# Shaping a minibinder against a bacterial ABC transporter domain

A phenylalanine, set on a strand between an isoleucine and an aspartate, is the landmark of this site on a bacterial ABC transporter domain-containing protein.

The target sequence: MQKAIALHKARLGMVSAQAPLISNLDAWLNVALIRQYHENLPRDRARREVLASLDRFGMGAIADRRISSLEDQERFCIMLLRAAMVKRAVLVIDRPFQIMPDLQDARYVGRSLKWIDDLYEECHIFDYVWMKDHYGALHGEEH

The starting 70-residue minibinder: MKLREYNPDPRGWKELLRILLRALFGPEGDRYLDELVEAIERRAGSDPERAIRVALEILRRIAEGEEEEE

Backbone model:
């Protein structure tokens, strides 16, 4: 079923409560995992690149923390950066309010995507029809 | 703008699947739709919210290359 699909699909970066972070790894390692292990990127270089990416969010201080100690927006940041590590990333963000239930609207999601605009080619945000009213600020955030 | 938002009714999971397949494969993504719908229905039955969850998990595993081909 999936063989031909896998040959064409290195580009998907998924952000979803259904794709959790690895709880026994530091936050930065969650982001770096594929590049460190599959591209043989030296650990210190992988860490510098992840720290630079975290600085886009003002979150450099969370790099060495475990997932259980992160706030919702910090966890979302790690998930988003992990998804953006694939080359020419096509991001799919599934129900971001399940990850960040205390948000009042999608403004932070839009701001996050603006901060990493150079790290992906497309982003597709999914949420159910009853959440539509929360997305009014998503596109307006760019001004 | 390279950002798109989708707000389906949960019963519209097949359309969500079509959208995601096209994001991954372009127009050729439609080639896989029927096969994946059948696989999803086997796992989810008639529960549309479960169907969406199964669909997203299958696509996540494909994107990560976690396949056990048999």
């Amino acid at each position: 079923m999936q063989k031909a699909i896998a040959l064409h699909k290195a580009r998907l970066g998924m952000v979803s409560a259904q794709a959790p972070l690895i709880s026994n790894l530091d936050a930065w390692l969650n982001v770096a995992l594929i590049r460190q292990y599959h591209e043989n990127l030296p650990r210190d270089r992988a860490r510098r690149e992840v720290l630079a990416s975290l600085d886009r969010f003002g979150m450099g201080a969370i790099a060495d923390r475990r997932i259980s100690s992160l706030e919702d927006q910090e966890r979302f940041c790690i998930m988003l950066l992990r998804a953006a590590m694939v080359k020419r990333a096509v991001l799919v963000i599934d129900r971001p309010f399940q990850i960040m239930p205390d948000l009042q609207d999608a403004r932070y999601v839009g701001r996050s995507l603006k901060w990493i605009d150079d790290l992906y080619e497309e982003c597709h945000i999914f949420d159910y029809v009853w959440m539509k009213d929360h997305y009014g600020a998503l596109h307006g955030e760019e001004h | 703008m390279k950002l798109r938002e989708y707000n389906p009714d949960p019963r519209g999971w097949k359309e969500l699947l079509r959208i995601l397949l096209r994001a991954l494969f372009g127009p050729e993504g439609d080639r896989y739709l029927d096969e994946l719908v059948e696989a999803i229905e086997r796992r989810a039955g008639s529960d549309p919210e479960r169907a969406i969850r199964v669909a997203l998990e299958i696509l996540r595993r494909i994107a990560e290359g976690e396949e056990e081909e048999e």

All structures and binding effects here come from prediction rather than from the bench. Each design mutates the best one so far, the parent sequence. The starting binder has no reliable docked position.

## Glutamate 69 to threonine

Mutating glutamate 69 to threonine brings no real predicted gain or loss. Neither version docks convincingly, so this loop mutation has no contacts to interpret and is set aside.

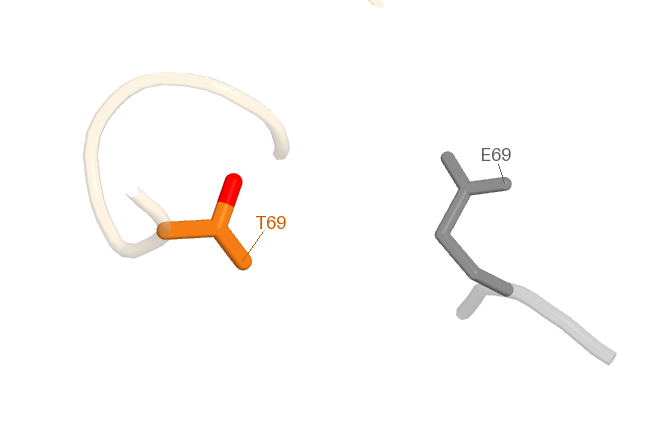
Glutamate 69 to threonine, old side chain gray and new orange, with no target residue (otherwise blue) near enough to draw. Throughout, dashed lines are the polar contacts of just the one model drawn; a bond that most other predictions lack is treated as absent in the text.

## Tyrosine 6 to tryptophan

With tyrosine 6 changed to tryptophan, the modelled grip is looser. The binder's strand gains a bulkier ring, but with both placements uncertain, the cause is unclear. Tyrosine stays.

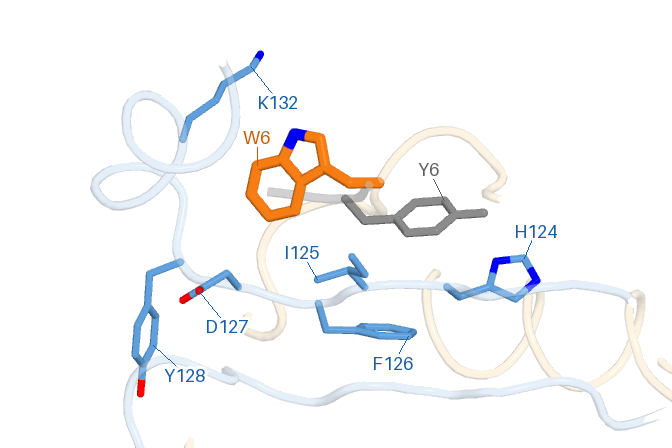
Tyrosine 6 to tryptophan, with the target's His124 through Tyr128 and Lys132.

## Leucine 56 to phenylalanine

Leucine 56 to phenylalanine improves predicted affinity. The binder now docks credibly, with the ring on its third helix lying against the target's Met14, Asp94 and Phe126. A broad nonpolar face probably suits the methionine and aromatic ring there. This becomes the parent sequence.

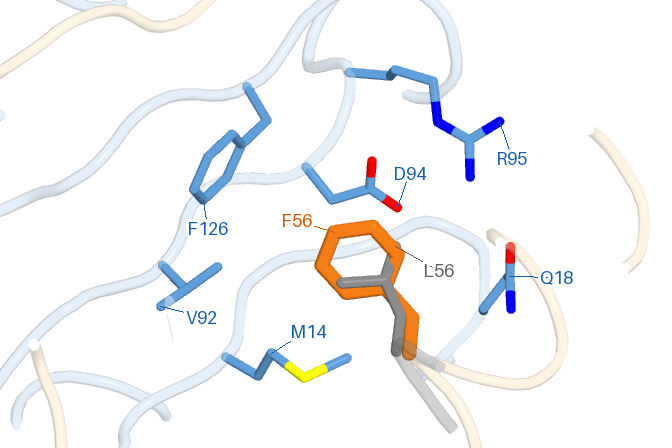
Leucine 56 to phenylalanine, with the target's Met14, Asp94 and Phe126.

## Leucine 16 to glycine

In silico, leucine 16 to glycine should lower affinity. Leucine reaches from the binder's first helix to the target's Phe126, and without it the docking becomes uncertain. Glycine removes that packing and may also loosen the helix, so leucine remains.

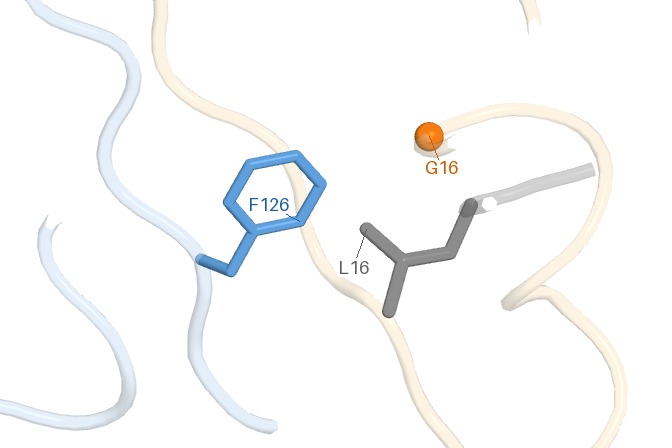
Leucine 16 to glycine, beside the target's Phe126.

## Glycine 65 to tryptophan

For glycine 65 to tryptophan, predicted binding is far worse. The glycine makes no consistent target contact, yet the mutant has no dependable placement. Perhaps this binder loop needs glycine's flexibility or lacks room for an indole. The mutation is discarded.

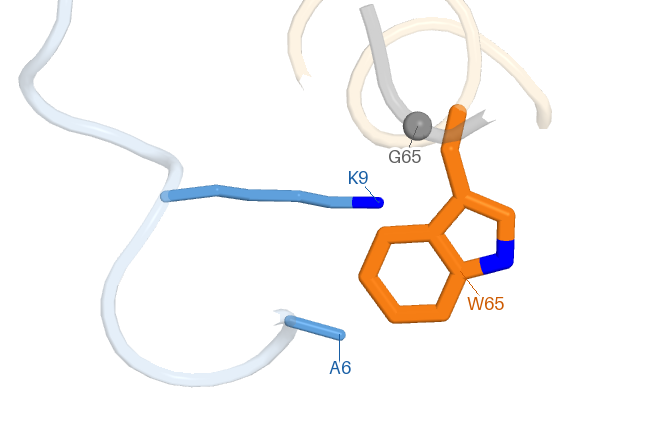
Glycine 65 to tryptophan, overlaid on the earlier pose near the target's Ala6 and Lys9.

## Arginine 53 to glutamate

Arginine 53 to glutamate is expected to make the binder hold better. Both residues lie against the target's Gln18. Glutamate gives up a backbone hydrogen bond there but forms a salt bridge with the target's Arg95, plausibly turning repulsion into attraction. It joins the parent sequence.

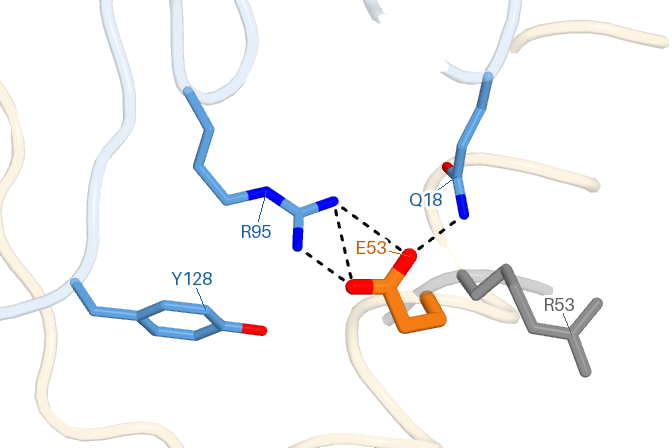
Arginine 53 to glutamate, with the target's Gln18, Arg95 and Tyr128.

## Glutamate 69 to serine

The glutamate 69 to serine variant is predicted to bind about as before. Neither side chain settles against the target, which fits the similar indifference to threonine. Glutamate is retained.

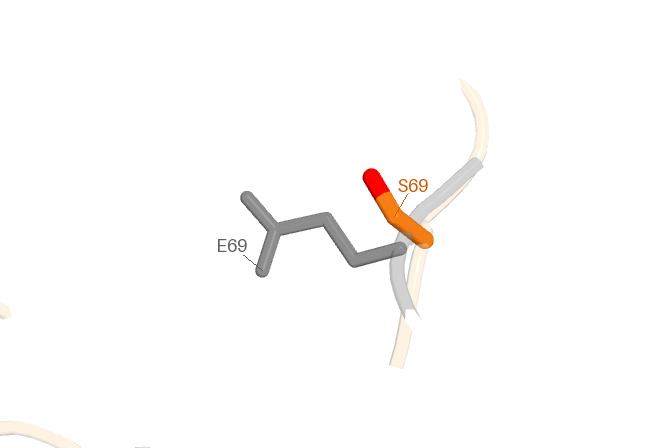
Glutamate 69 to serine, with no target residue close enough to show.

## Phenylalanine 56 to tryptophan and alanine 63 to leucine

Phenylalanine 56 to tryptophan with alanine 63 to leucine loosens the computed grip. Tryptophan hydrogen-bonds to the target's Asp94 but leaves Phe126, while residue 63 moves from the target's Leu12 to Leu7. The whole binder shifts, its Pro8 losing a backbone bond to the target's Val129 and its Pro10 leaving Tyr128 and Trp130. The combined bulk may be too much, though neither mutation is isolated. Both are dropped.

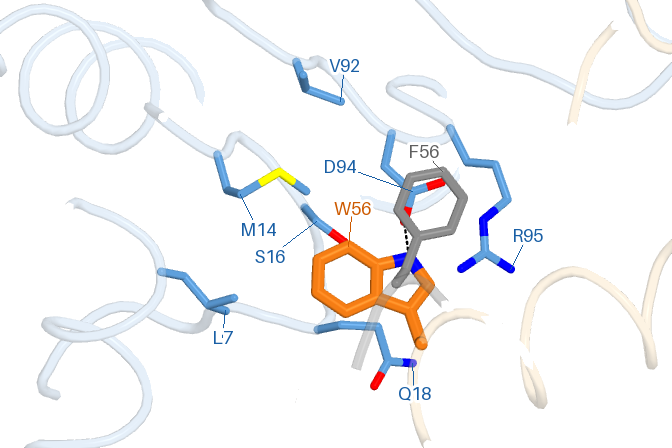
Phenylalanine 56 to tryptophan, with the target's Leu7, Met14, Gln18 and Asp94.

## Glutamate 5 to valine

Modelled affinity rises with glutamate 5 to valine. Of the target's residues, glutamate touches only Tyr135, whereas valine nestles among Ile125, Tyr135, Leu138 and His139. A branched, strand-favoring hydrophobe likely suits this largely nonpolar pocket better than a charge. Valine is carried forward.

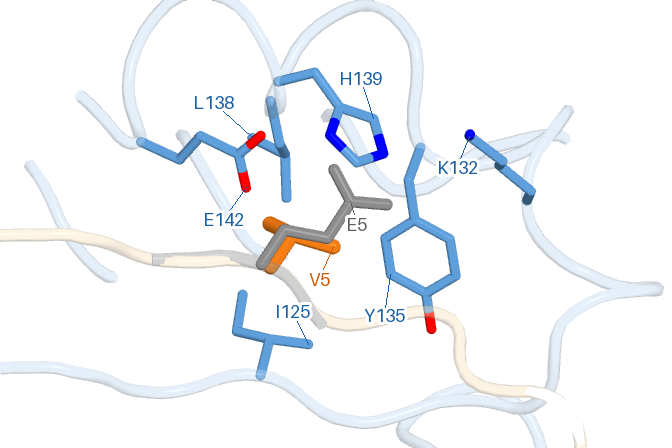
Glutamate 5 to valine, among the target's Ile125, Tyr135, Leu138 and His139.

## Tyrosine 6 to leucine

Tyrosine 6 to leucine should raise affinity, according to the prediction, and is kept. Backbone pairing with the target's Ile125 and Asp127 persists, while tyrosine's packing and hydrogen bond with His124 disappear. The binder's Arg4 now rests on that histidine. A smaller side chain may let the strands sit more comfortably, consistent with tryptophan's poorer showing.

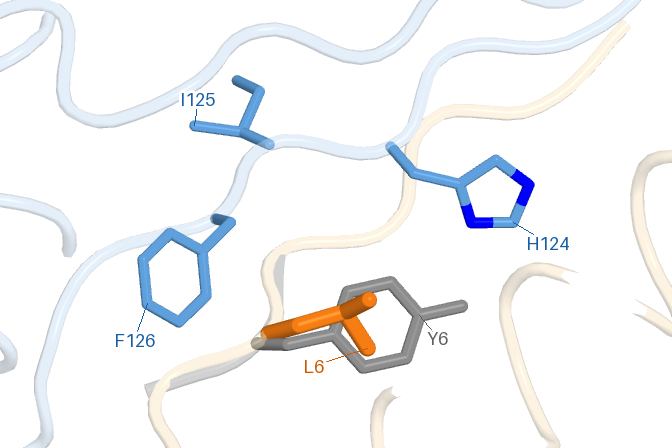
Tyrosine 6 to leucine, with the target's His124, Ile125 and Phe126.

## Proline 8 to valine and phenylalanine 25 to tyrosine

Together, proline 8 to valine and phenylalanine 25 to tyrosine improve computed binding. Valine keeps proline's contacts with the target's Phe126 and Val129 and adds a backbone bond to Asp127, having the amide hydrogen that proline lacks. Tyrosine still leans on the target's Ile5, now also bonding to its backbone and touching His8. Either could account for the gain, and both enter the parent sequence.

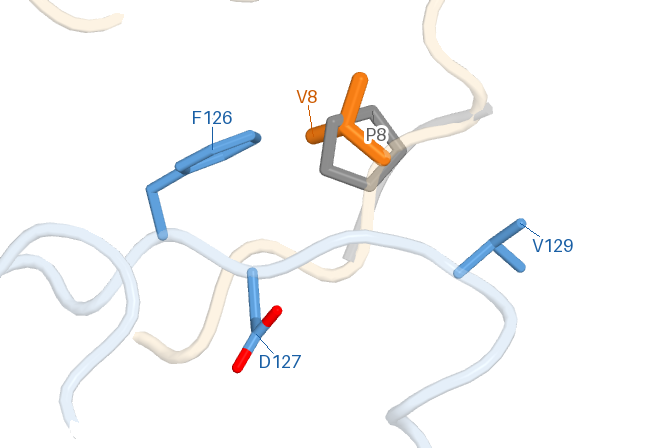
Proline 8 to valine, with the target's Phe126, Asp127 and Val129.

## Isoleucine 52 to valine

Isoleucine 52 to valine is expected to make little difference. Both pack against the target's Phe126 and Tyr128, so the extra carbon appears dispensable. The parent sequence keeps isoleucine.

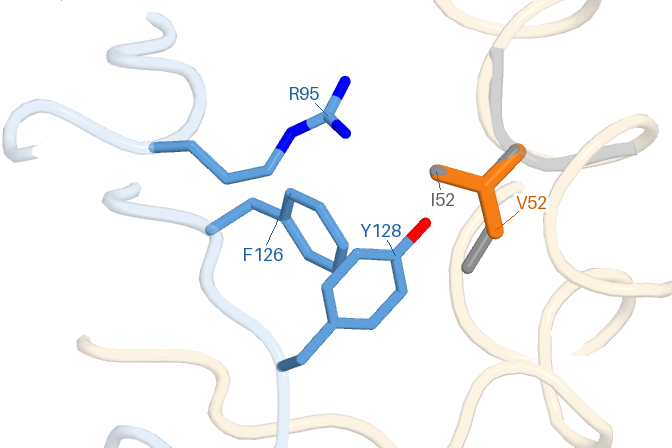
Isoleucine 52 to valine, with the target's Arg95, Phe126 and Tyr128.

## Glutamate 49 to alanine

The glutamate 49 to alanine variant is predicted to bind much like the parent sequence. Glutamate rests on the target's Tyr128 and alanine only grazes it, suggesting this contact contributes little. Alanine is not adopted.

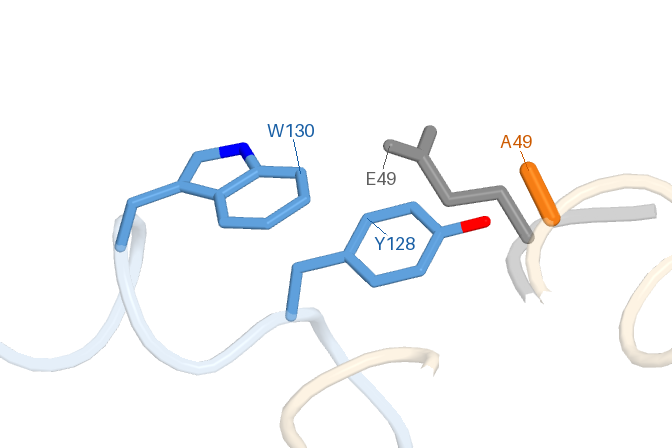
Glutamate 49 to alanine, near the target's Tyr128 and Trp130.

## Proline 10 to valine and leucine 20 to valine

With proline 10 and leucine 20 both changed to valine, the modelled hold is weaker. Residue 10 keeps the target's Tyr128 but loses Trp130, and residue 20 trades the target's His124 for Leu12. Poorer coverage of these rings may be responsible, but the two effects cannot be separated. Neither mutation stays.

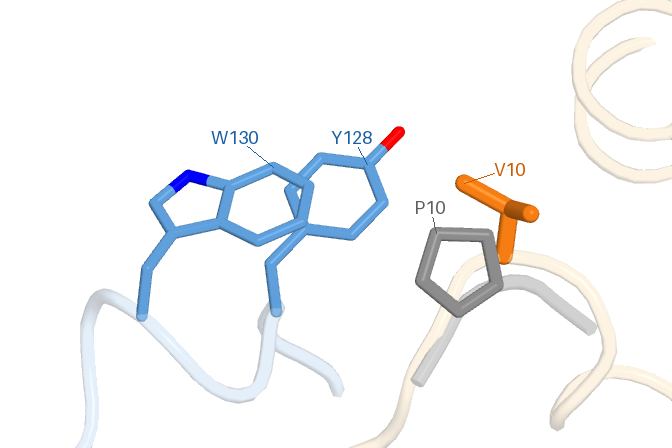
Proline 10 to valine, with the target's Tyr128 and Trp130.

## Aspartate 9 to glutamate and glutamate 68 to valine

Predicted affinity improves with aspartate 9 to glutamate plus glutamate 68 to valine. The longer residue 9 packs against the target's Val129, which aspartate only brushes. Residue 68, formerly just skimming the target's Gln2, now pairs with the backbone of Ile5 and touches Leu7, seemingly fastening the binder's tail. The pair is carried forward, with the credit undivided.

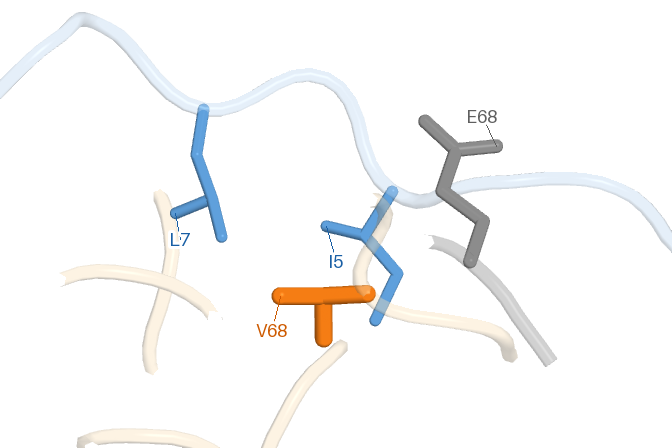
Glutamate 68 to valine, the old binder overlaid on the new pose, with the target's Ile5 and Leu7.

## Leucine 6 to phenylalanine and glutamate 67 to tyrosine

In silico, leucine 6 to phenylalanine with glutamate 67 to tyrosine should reduce affinity. Phenylalanine keeps the strand pairing and touches the target's His124, while residue 67 moves from the target's Ala4 to Lys3. The binder's Tyr25 and Tyr32 both lose hydrogen bonds to the backbone of the target's His8. Those losses may explain the decline, but either mutation could cause them, and both are rejected.

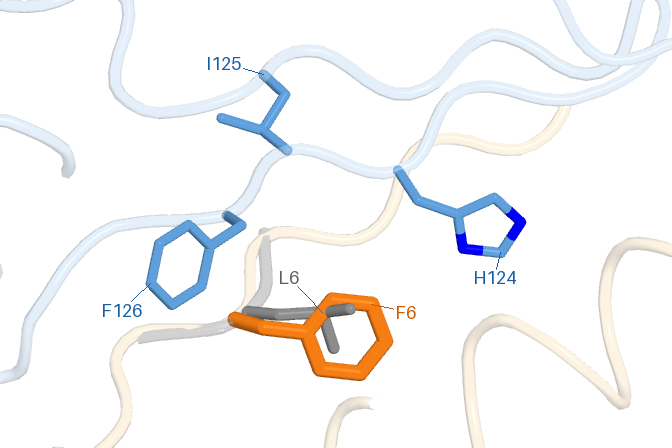
Leucine 6 to phenylalanine, with the target's His124, Ile125 and Phe126.

## What this target wants

The best design is the one that adds Glu9 and Val68 to the earlier retained mutations. It is predicted to bind far better than the start, with a confidently modelled interface.

Its sequence: MKLRVLNVEPRGWKELLRILLRALYGPEGDRYLDELVEAIERRAGSDPERAIEVAFEILRRIAEGEEVEE

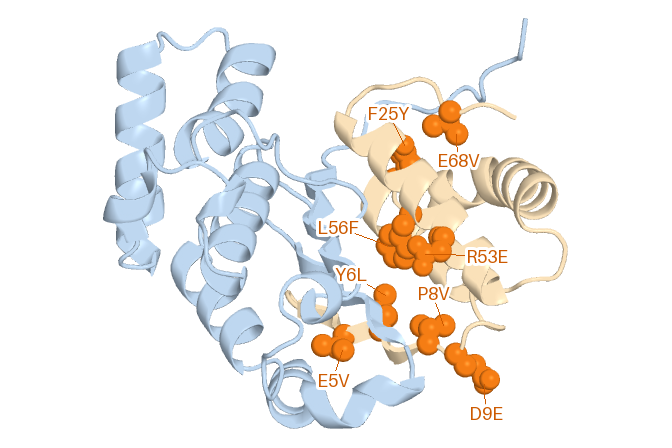
The final complex, target pale blue and binder pale orange, with mutated side chains as orange spheres.

The predictions favor a binder strand paired backbone to backbone with the target from Cys123 to Val129. Along that binder strand, they prefer a small hydrophobe at 5, leucine over tyrosine at 6, and probably a backbone hydrogen-bond donor at 8. The target's Phe126 is best covered by nonpolar side chains, notably the binder's Leu16 and Phe56, with isoleucine or valine at 52. Binder position 53 favors an acid facing the target's Arg95.

Less certainly, since they arrived in pairs, the binder's Tyr25 and Val68 help hold the target's N-terminal loop, and its Glu9 adds contact with the target's Val129. Binder positions 49 and 69 tolerate the smaller residues tried.

In the binder, the predictions discourage glycine at 16, tryptophan at 6 or 65, enlarging 56 and 63 together, valines at both 10 and 20, and phenylalanine at 6 combined with tyrosine at 67.